The binder covers a patch of its target made of neighbouring strands and the loops beside them. The strands offer small side chains, some hydrophobic residues and a few charged ones, while the loops add an acidic residue, a glycine and a proline. The target is a DUF1488 family protein from Comamonas, and the sequence shown may be one domain of it. The binder is a nanobody. Structures and outcomes here are all computed by a prediction model, not measured, and real binding may differ.

Target sequence: MDQMDAGATYAMSPRRVVFEYQANNEARSAAISGDALERLTGAKDLAGAQQSLEAYRAHWQEIHGLAATKHDQGQEPVVIRVGDIPAS
Starting nanobody sequence: EVQLVESGGGLVQAGESLRLSCAASGSTSGIDRQGWYRQPPGKQREGVAAITSDGTPNYAESVKGRFAISKANAKNTVYLQMNSLRPEDTAVYYCKVIKDVRSYWGQGTQVTVSS

In silico complex, binder last:
């Protein structure tokens, strides 16, 4: 049902990837901050759209799971931040 | 704070074409994506096509090669050209915008394709 969002976009101010995910048969939107994406992937300095979108695509399942969790906690809009990234 | 107006729906016969329009107004800076979803009778709403702020189109597999999305960059308006329509394309078509992480929906326009 859920799948990698091929239409995810990169935005500045602040740096983030904006994506759509499926949860409870609803399409929902969320974002992951550039800093959170760097921490999640171990990447250093994702300095642009291509690198950030590639990082999102490589880890989309975990990112969508984090978004669903924050939604269930009542957040709107959902933005995944560094503090949301579990310690490995 | 974003208003969406869909137009162009109607009744057509299988094999014919329609063109849908979706104009976004109000606070339209920061649009990440604008696109189309449809809800067939008795089914859940599904994605059809979207175009990102950089102009990249994406399509559901069921419409690839038949539908084309485009945008008028200065007007925050997207178009959905629907060719070779089939009865299974019958649905209410909704415009959606993602802006500043939030989703905004239009009221929908009916497309009915008779055999």
């Amino acid at each position: 049902m859920d799948q990698m969002d091929a239409g995810a976009t990169y935005a500045m101010s602040p740096r983030r990837v904006v994506f759509e995910y499926q949860a409870n048969n609803e399409a929902r939107s969320a974002a992951i901050s550039g800093d959170a994406l760097e921490r999640l992937t171990g990447a250093k300095d994702l300095a642009g759209a291509q690198q950030s979108l590639e990082a999102y695509r490589a880890h989309w399942q975990e990112i969508h799971g984090l978004a669903a969790t924050k939604h269930d906690q009542g957040q709107e809009p959902v933005v995944i931040r560094v503090g949301d990234i579990p310690a490995s | 704070e974003v208003q969406l107006v869909e137009s162009g729906g109607g009744l057509v016969q299988a094999g014919e074409s329609l063109r849908l329009s979706c104009a976004a107004s109000g606070s339209t800076s920061g649009i990440d994506r604008q696109g189309w979803y449809r809800q067939p009778p008795g089914k859940q709403r599904e994605g059809v096509a979207a175009i990102t702020s950089d102009g990249t189109p994406n399509y559901a597999e069921s419409v690839k090669g038949r539908f084309a999305i485009s945008k008028a960059n200065a007007k925050n308006t997207v178009y959905l050209q629907m060719n070779s329509l089939r009865p299974e394309d019958t649905a209410v078509y909704y415009c959606k915008v993602i802006k500043d992480v939030r989703s905004y929906w239009g009221q929908g326009t009916q497309v009915t394709v008779s055999s």

Residues are numbered sequentially along each chain. In the starting model, the binder's first loop (CDR1) places Asp32 against target Val18 and Arg33 beside target Asp5 and Gly7. The second (CDR2) brings Thr52 and Asn58 to the target's loop at Ala6 and Gly7. The third (CDR3) runs from Lys96, paired with target Glu20, to Ser103 at target Ser29. Framework residues Tyr37 and Gln44 reach target Glu20 and Asn25. Each candidate below is compared with the parent, the best design so far.

The first candidate carries Arg33Lys, in CDR1. Arg33 forms a salt bridge with target Asp5, and its side chain hydrogen-bonds to the backbone of Gly7. Predicted affinity is lower, so the parent stays. Lys33 keeps these contacts and adds a salt bridge to target Glu20, while Thr52 loses its touch on Gly7. The contacts at position 33 do not explain the drop.

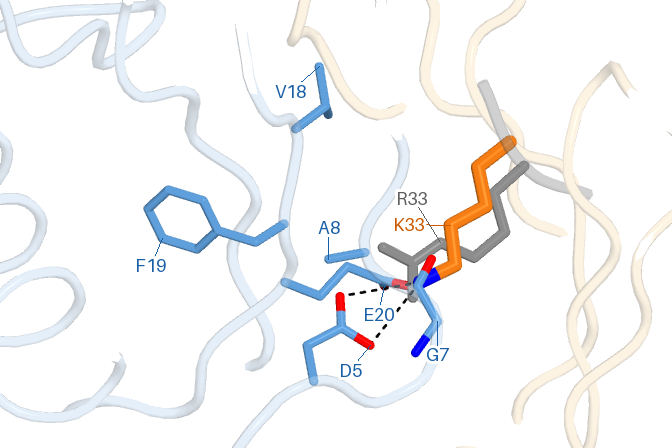
Binder Arg33Lys near target Asp5, Gly7 and Glu20, with the old side chain gray, the new one orange and target residues blue. In every panel, a dashed line is a polar contact in that particular model; only those that persist from model to model count as bonds in the text.

The next candidate combines Gly30Ser and Arg33Glu, both in CDR1. Gly30 has no steady contact with the target; Arg33 holds Asp5 and Gly7 as before. The pair comes out far behind in the prediction, and the parent is kept. The model gives no placement reliable enough to read new contacts from. A likely factor is charge, since Glu33 would put a negative group where the parent pairs a positive one with acidic Asp5.

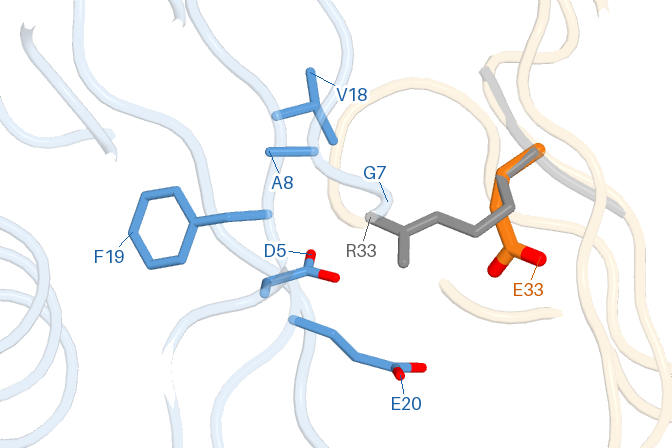
Binder Arg33Glu, laid onto the earlier design's pose, near target Asp5, Gly7 and Glu20.

Arg33Lys returns, now joined by Arg102Thr in CDR3. In the parent, Arg102 lies against target Pro77, at the opposite end of the interface from Arg33's partner Asp5. The modelled interaction gets much weaker, and neither change is carried forward. No trustworthy contacts emerge for either new residue. Thr102 is shorter and uncharged, which may cost reach towards Pro77, but the two effects cannot be separated.

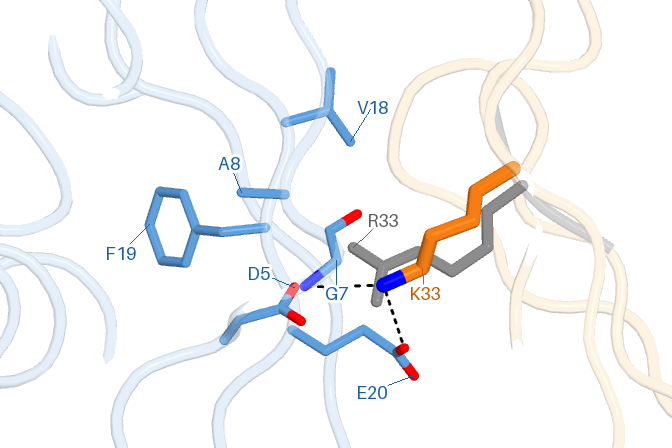
Binder Arg33Lys, from the candidate that also carries Arg102Thr, near target Asp5, Gly7 and Glu20.

Val101Asn changes the middle of CDR3. Val101 rests its side chain on target Ala30, Ala31 and Pro77, and its backbone hydrogen-bonds to Ser29. Predicted affinity is far lower, so valine remains. The model finds no dependable position for Asn101. Its polar side chain is probably a poor match for the largely nonpolar surface that valine covers.

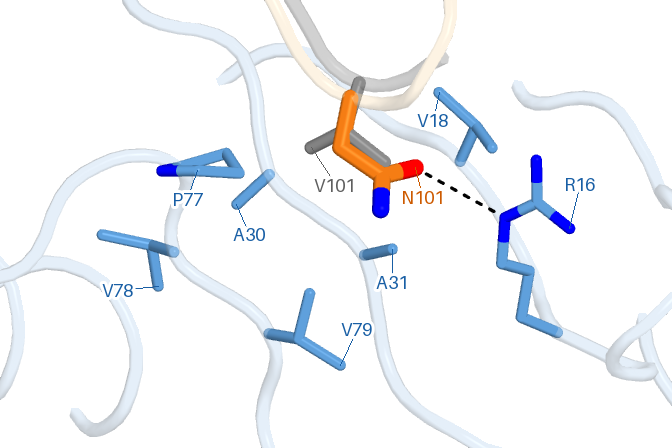
Binder Val101Asn near target Ala30, Ala31 and Pro77.

Another pair, Arg33Thr with Val101Ala, trims both of those sites at once: the arginine at Asp5 and Gly7, and the valine at Ala30, Ala31 and Pro77. This candidate comes out behind in the prediction, and the parent stands. The binder also settles in a different pose, with Thr33 against target Thr9 and Ala11 and Ala101 only grazing Arg16 and Pro77. Losing the charge at 33 and bulk at 101 may both matter, though the shifted pose prevents assigning blame.

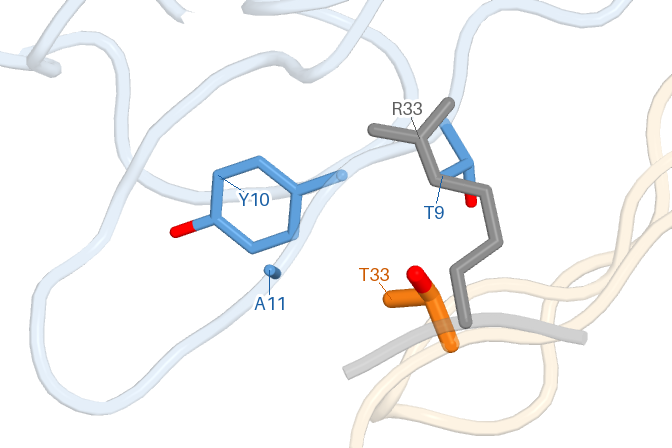
Binder Arg33Thr near target Thr9, Tyr10 and Ala11, with the old binder laid onto the new pose.

Two CDR3 positions change together in Lys96His and Val101Thr. Lys96 makes a salt bridge with target Glu20, and Val101 covers the alanines and Pro77. The modelled interaction is much weaker, and both original residues are retained. Contacts for the new side chains cannot be read with confidence. Histidine is often neutral, so it may answer Glu20 less well than lysine, while threonine brings polarity to a nonpolar spot; the pair does not show which counts more.

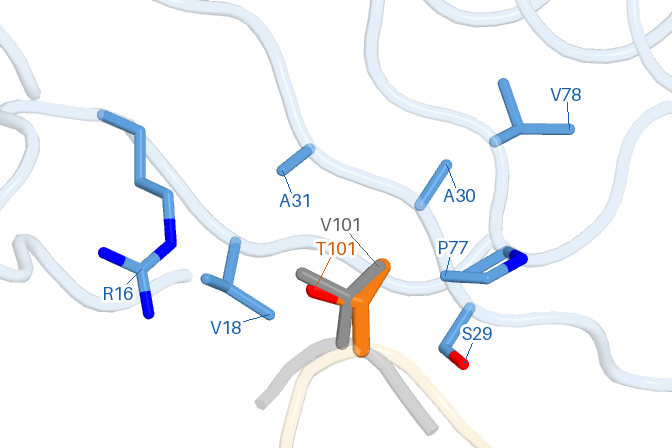
Binder Val101Thr, from the candidate that also carries Lys96His, near target Ala30, Ala31 and Pro77.

Asn58Tyr is a single change in CDR2, where Asn58 sits against target Ala6. Predicted affinity is higher, and Tyr58 joins the parent. The new side chain still covers Ala6, reaches Gly7 as well, and hydrogen-bonds to the backbone of Ala6. The larger aromatic ring likely helps by covering more of this small-residue loop while its hydroxyl adds polar capacity.

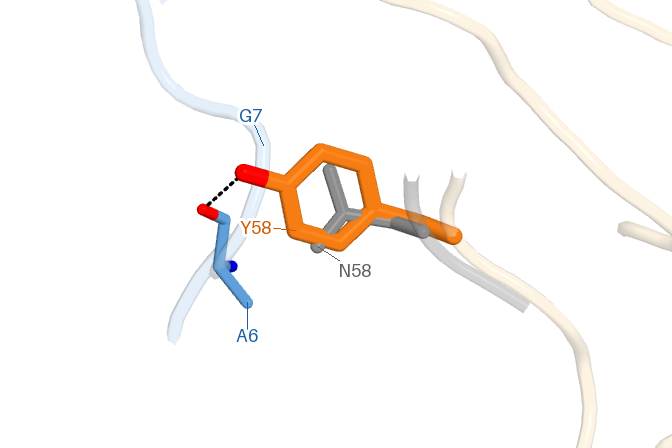
Binder Asn58Tyr near target Ala6 and Gly7.

Nearby in CDR2, Thr52Arg replaces a small residue that touches target Gly7 and Thr9. The candidate falls behind its parent in the prediction, so Thr52 is kept. Arg52 preserves both touches and adds a hydrogen bond to the backbone of Ala8, but it also comes close to target Arg57. Repulsion between the two positive charges may outweigh the added bond.

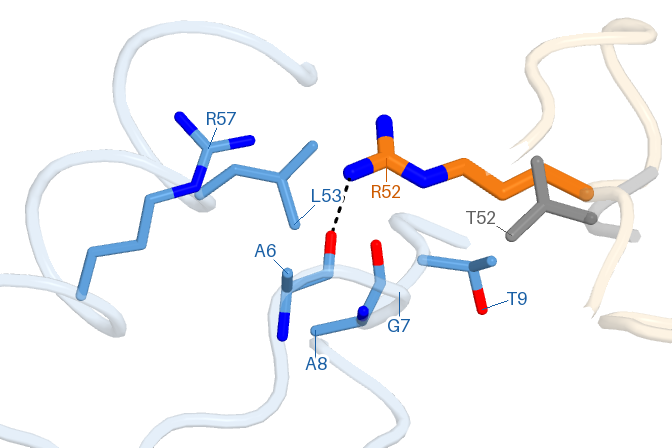
Binder Thr52Arg near target Gly7, Ala8, Thr9 and Arg57.

Arg33His tests position 33 alone again, where arginine bridges to target Asp5 and bonds to the Gly7 backbone. Predicted affinity is far lower, and arginine stays. The model offers no reliable placement for the variant. Histidine is shorter and often uncharged, so it may not replace arginine's pairing with Asp5.

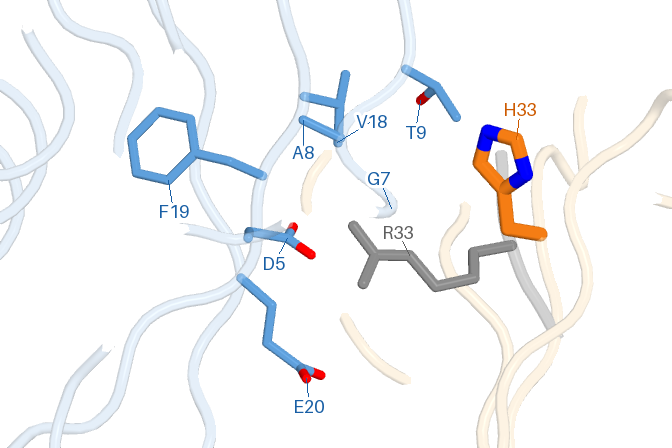
Binder Arg33His, laid onto the earlier design's pose, near target Asp5, Gly7 and Glu20.

At the far end of CDR3, Val101Ala is combined with Arg102Tyr. Val101 covers Ala30, Ala31 and Pro77, with its backbone bonded to Ser29; Arg102 now pairs with target Glu76 as well as touching Pro77. The prediction puts this candidate about level with the parent, which is retained. Ala101 touches only Ala30, while Tyr102 lies against Glu76 and Pro77. Elsewhere, binder Asp100 gains a salt bridge with target Arg16 and Ile98 reaches Glu20. These gains may offset the lost contacts.

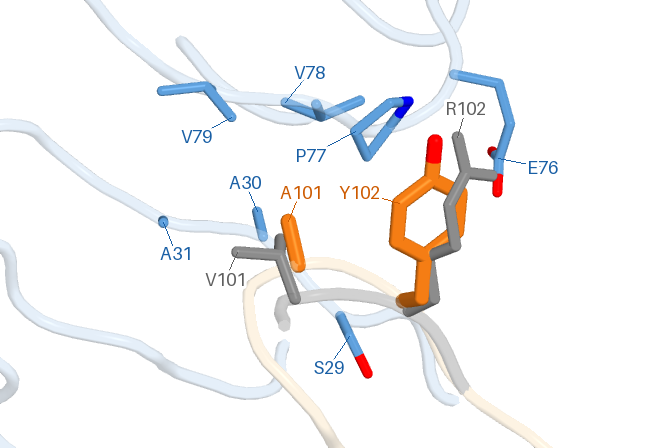
Binder Val101Ala and Arg102Tyr near target Ala30, Glu76 and Pro77.

Ser103Asp comes at the end of CDR3, where Ser103 hydrogen-bonds to target Ser29. The modelled interaction gets stronger, and Asp103 joins Tyr58 in the parent. Asp103 bonds to Ser29 through both its side chain and its backbone, and touches Arg28. Lys96 also gains a bond to the backbone of Ala27. Asp103 does sit near the like-charged Glu20, but its negative charge probably suits the neighbourhood of positive Arg28.

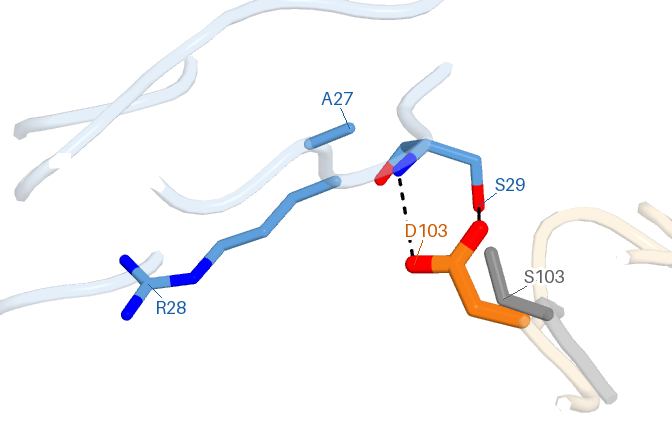
Binder Ser103Asp near target Ala27, Arg28 and Ser29.

Ile98Val makes a modest trim in CDR3, at a side chain that rests on target Ser29. Predicted affinity is lower, so isoleucine stays. Val98 has only faint contact with Val18 and Ser29. The Lys96 bond to Ala27 and the Val101 backbone bond to Ser29 disappear too, as does the closeness of Asp103 to Glu20. The smaller side chain may simply fill this spot less well.

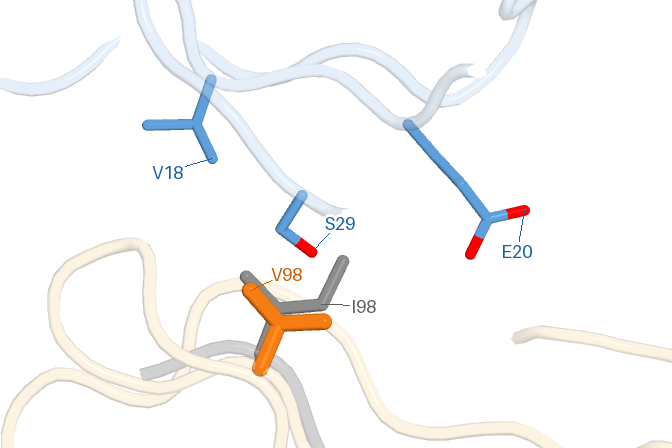
Binder Ile98Val near target Val18, Glu20 and Ser29.

In CDR1, Asp32Glu lengthens an acidic side chain that lies against target Val18. The candidate is predicted to be roughly equal to the parent, and Asp32 is kept. Glu32 touches the same valine. Preserving both the charge and that contact plausibly leaves little to separate the two.

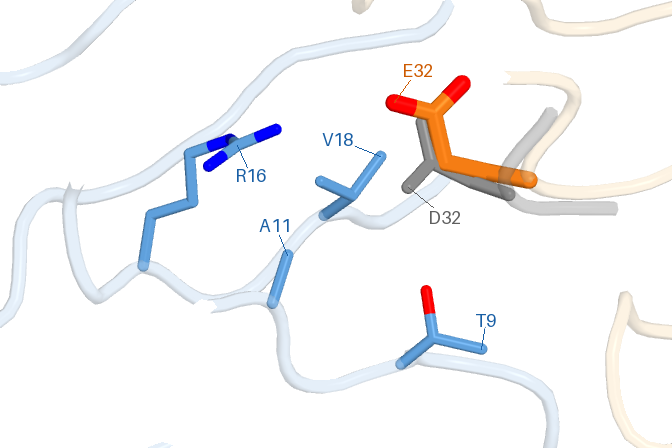
Binder Asp32Glu near target Arg16 and Val18.

Arg33Lys is now tried on its own in the improved parent, where Arg33 pairs with target Asp5 and touches Gly7. It comes out far behind in the prediction, and arginine remains. Lys33 reaches both Asp5 and Glu20 and bonds to the Gly7 backbone, while Ile98 also gains contact with Glu20. However, Tyr37 loses its touch on Glu20, Lys96 its bond to Ala27, and Val101 its backbone bond to Ser29. Those losses may outweigh what lysine gains locally.

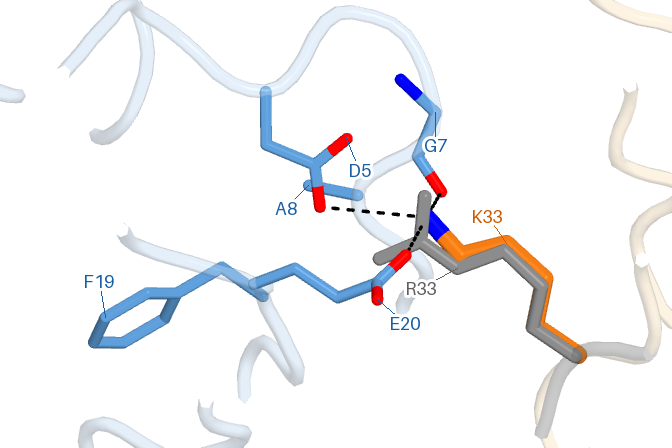
Binder Arg33Lys in the later parent, near target Asp5, Gly7 and Glu20.

Val101Leu enlarges the CDR3 side chain that covers target Ala30, Ala31 and Pro77. Predicted affinity is far lower, and valine stays. Leu101 keeps all those contacts and the backbone bond to Ser29, and adds Val18. Yet Asp32 loses Val18 and Tyr37 loses Glu20, so the extra bulk may be crowding its neighbours.

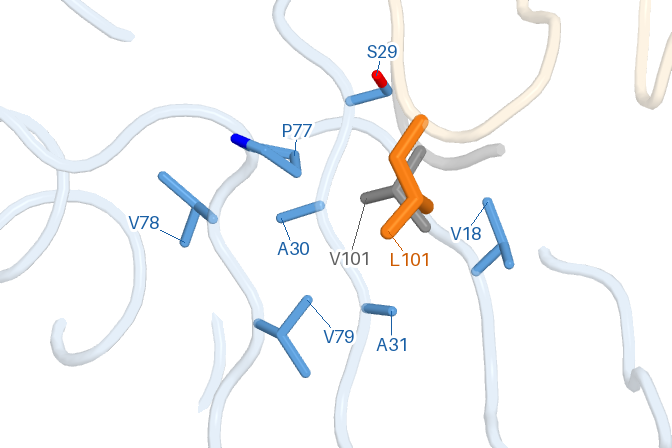
Binder Val101Leu near target Val18, Ala30, Ala31 and Pro77.

Thr56Asn and Pro57Ile come together in CDR2, at two residues with no steady contact with the target. This candidate comes out ahead in the prediction, and both changes enter the parent. Asn56 and Ile57 still make no steady contact, and the only listed difference is that Asp103 no longer sits close to Glu20. The contacts do not explain the gain, nor show which change matters.

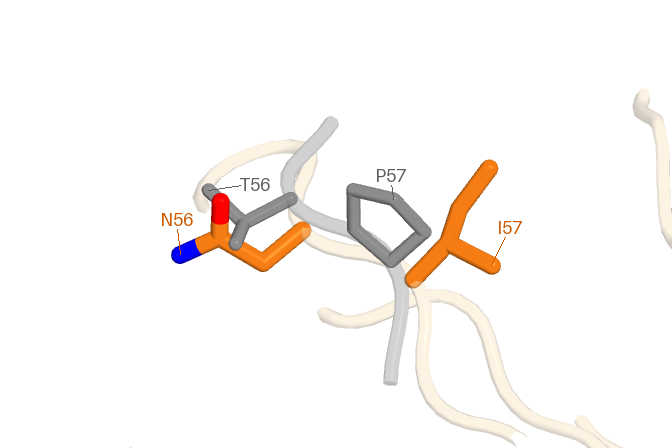
Binder Thr56Asn and Pro57Ile, with no target residue close enough to be drawn.

Asp103Ser restores the original residue at a position where aspartate touches target Arg28 and Ser29, with side-chain and backbone hydrogen bonds to Ser29. The modelled interaction gets weaker, so Asp103 is kept. Ser103 retains both kinds of bond to Ser29 but loses contact with Arg28. That fits the idea that a negative side chain is useful beside this arginine.

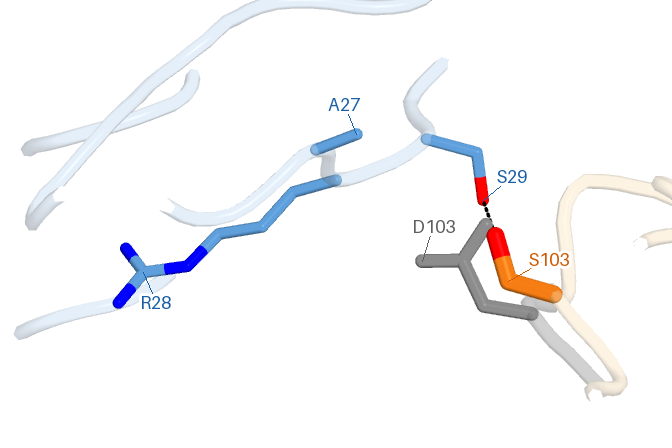
Binder Asp103Ser near target Ala27, Arg28 and Ser29.

The last candidate pairs Arg102Tyr with Asp103Gly. Arg102 makes a salt bridge with target Glu76 and touches Pro77; Asp103 holds Arg28 and Ser29. Predicted affinity is far lower, and neither change is adopted. Tyr102 still touches Glu76 and Pro77 but has no salt bridge, and Gly103 keeps only its backbone bond to Ser29. The loss of two charged side chains probably contributes, in shares that remain unknown.

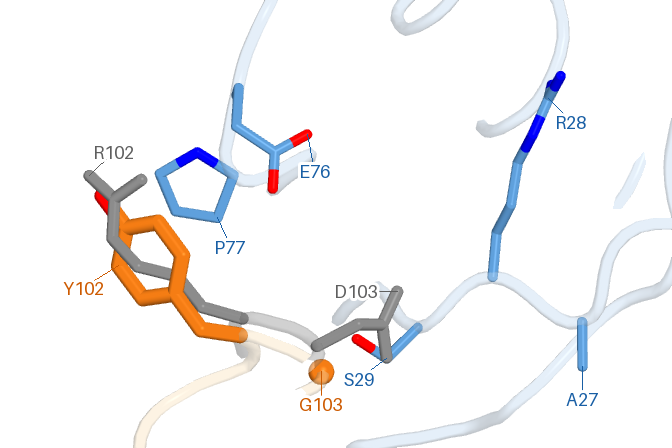
Binder Arg102Tyr and Asp103Gly near target Arg28, Ser29, Glu76 and Pro77.

The best design overall is therefore the parent carrying Thr56Asn, Pro57Ile, Asn58Tyr and Ser103Asp. Its predicted affinity is far higher than that of the starting nanobody, and the model is confident of its interface.

Final nanobody sequence: EVQLVESGGGLVQAGESLRLSCAASGSTSGIDRQGWYRQPPGKQREGVAAITSDGNIYYAESVKGRFAISKANAKNTVYLQMNSLRPEDTAVYYCKVIKDVRDYWGQGTQVTVSS

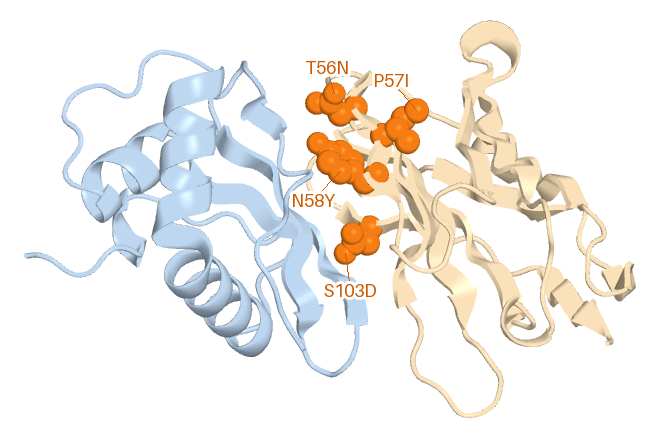
The whole final complex, with the target pale blue, the binder pale orange and the side chains that differ from the start shown as orange spheres.

For this target, the predictions favor arginine at binder position 33, facing Asp5, Glu20 and Gly7. Lysine alone falls behind in two parents despite keeping the local contacts, and histidine alone fares far worse, so positive charge by itself does not seem to be enough. Position 101 favors a mid-sized hydrophobic residue against Ala30, Ala31 and Pro77: asparagine and leucine each do much worse alone, while alanine holds level only alongside Arg102Tyr. Isoleucine at 98 is favored over the smaller valine.

At 103, aspartate beside Arg28 and Ser29 is supported in both directions, by the gain on adding it and the loss on removing it. At 58, a large aromatic residue able to hydrogen-bond suits the loop at Ala6 and Gly7. Position 52 is better left small, since a positive side chain there approaches Arg57. An acidic residue at 32 works at either length. Lys96 faces Glu20 and is worth keeping, though its only replacement came with a change at 101. Arg102 pairs with Glu76, but its role is less certain because it was never changed alone. Asn56 and Ile57 are favored as a pair, for reasons the contacts do not reveal.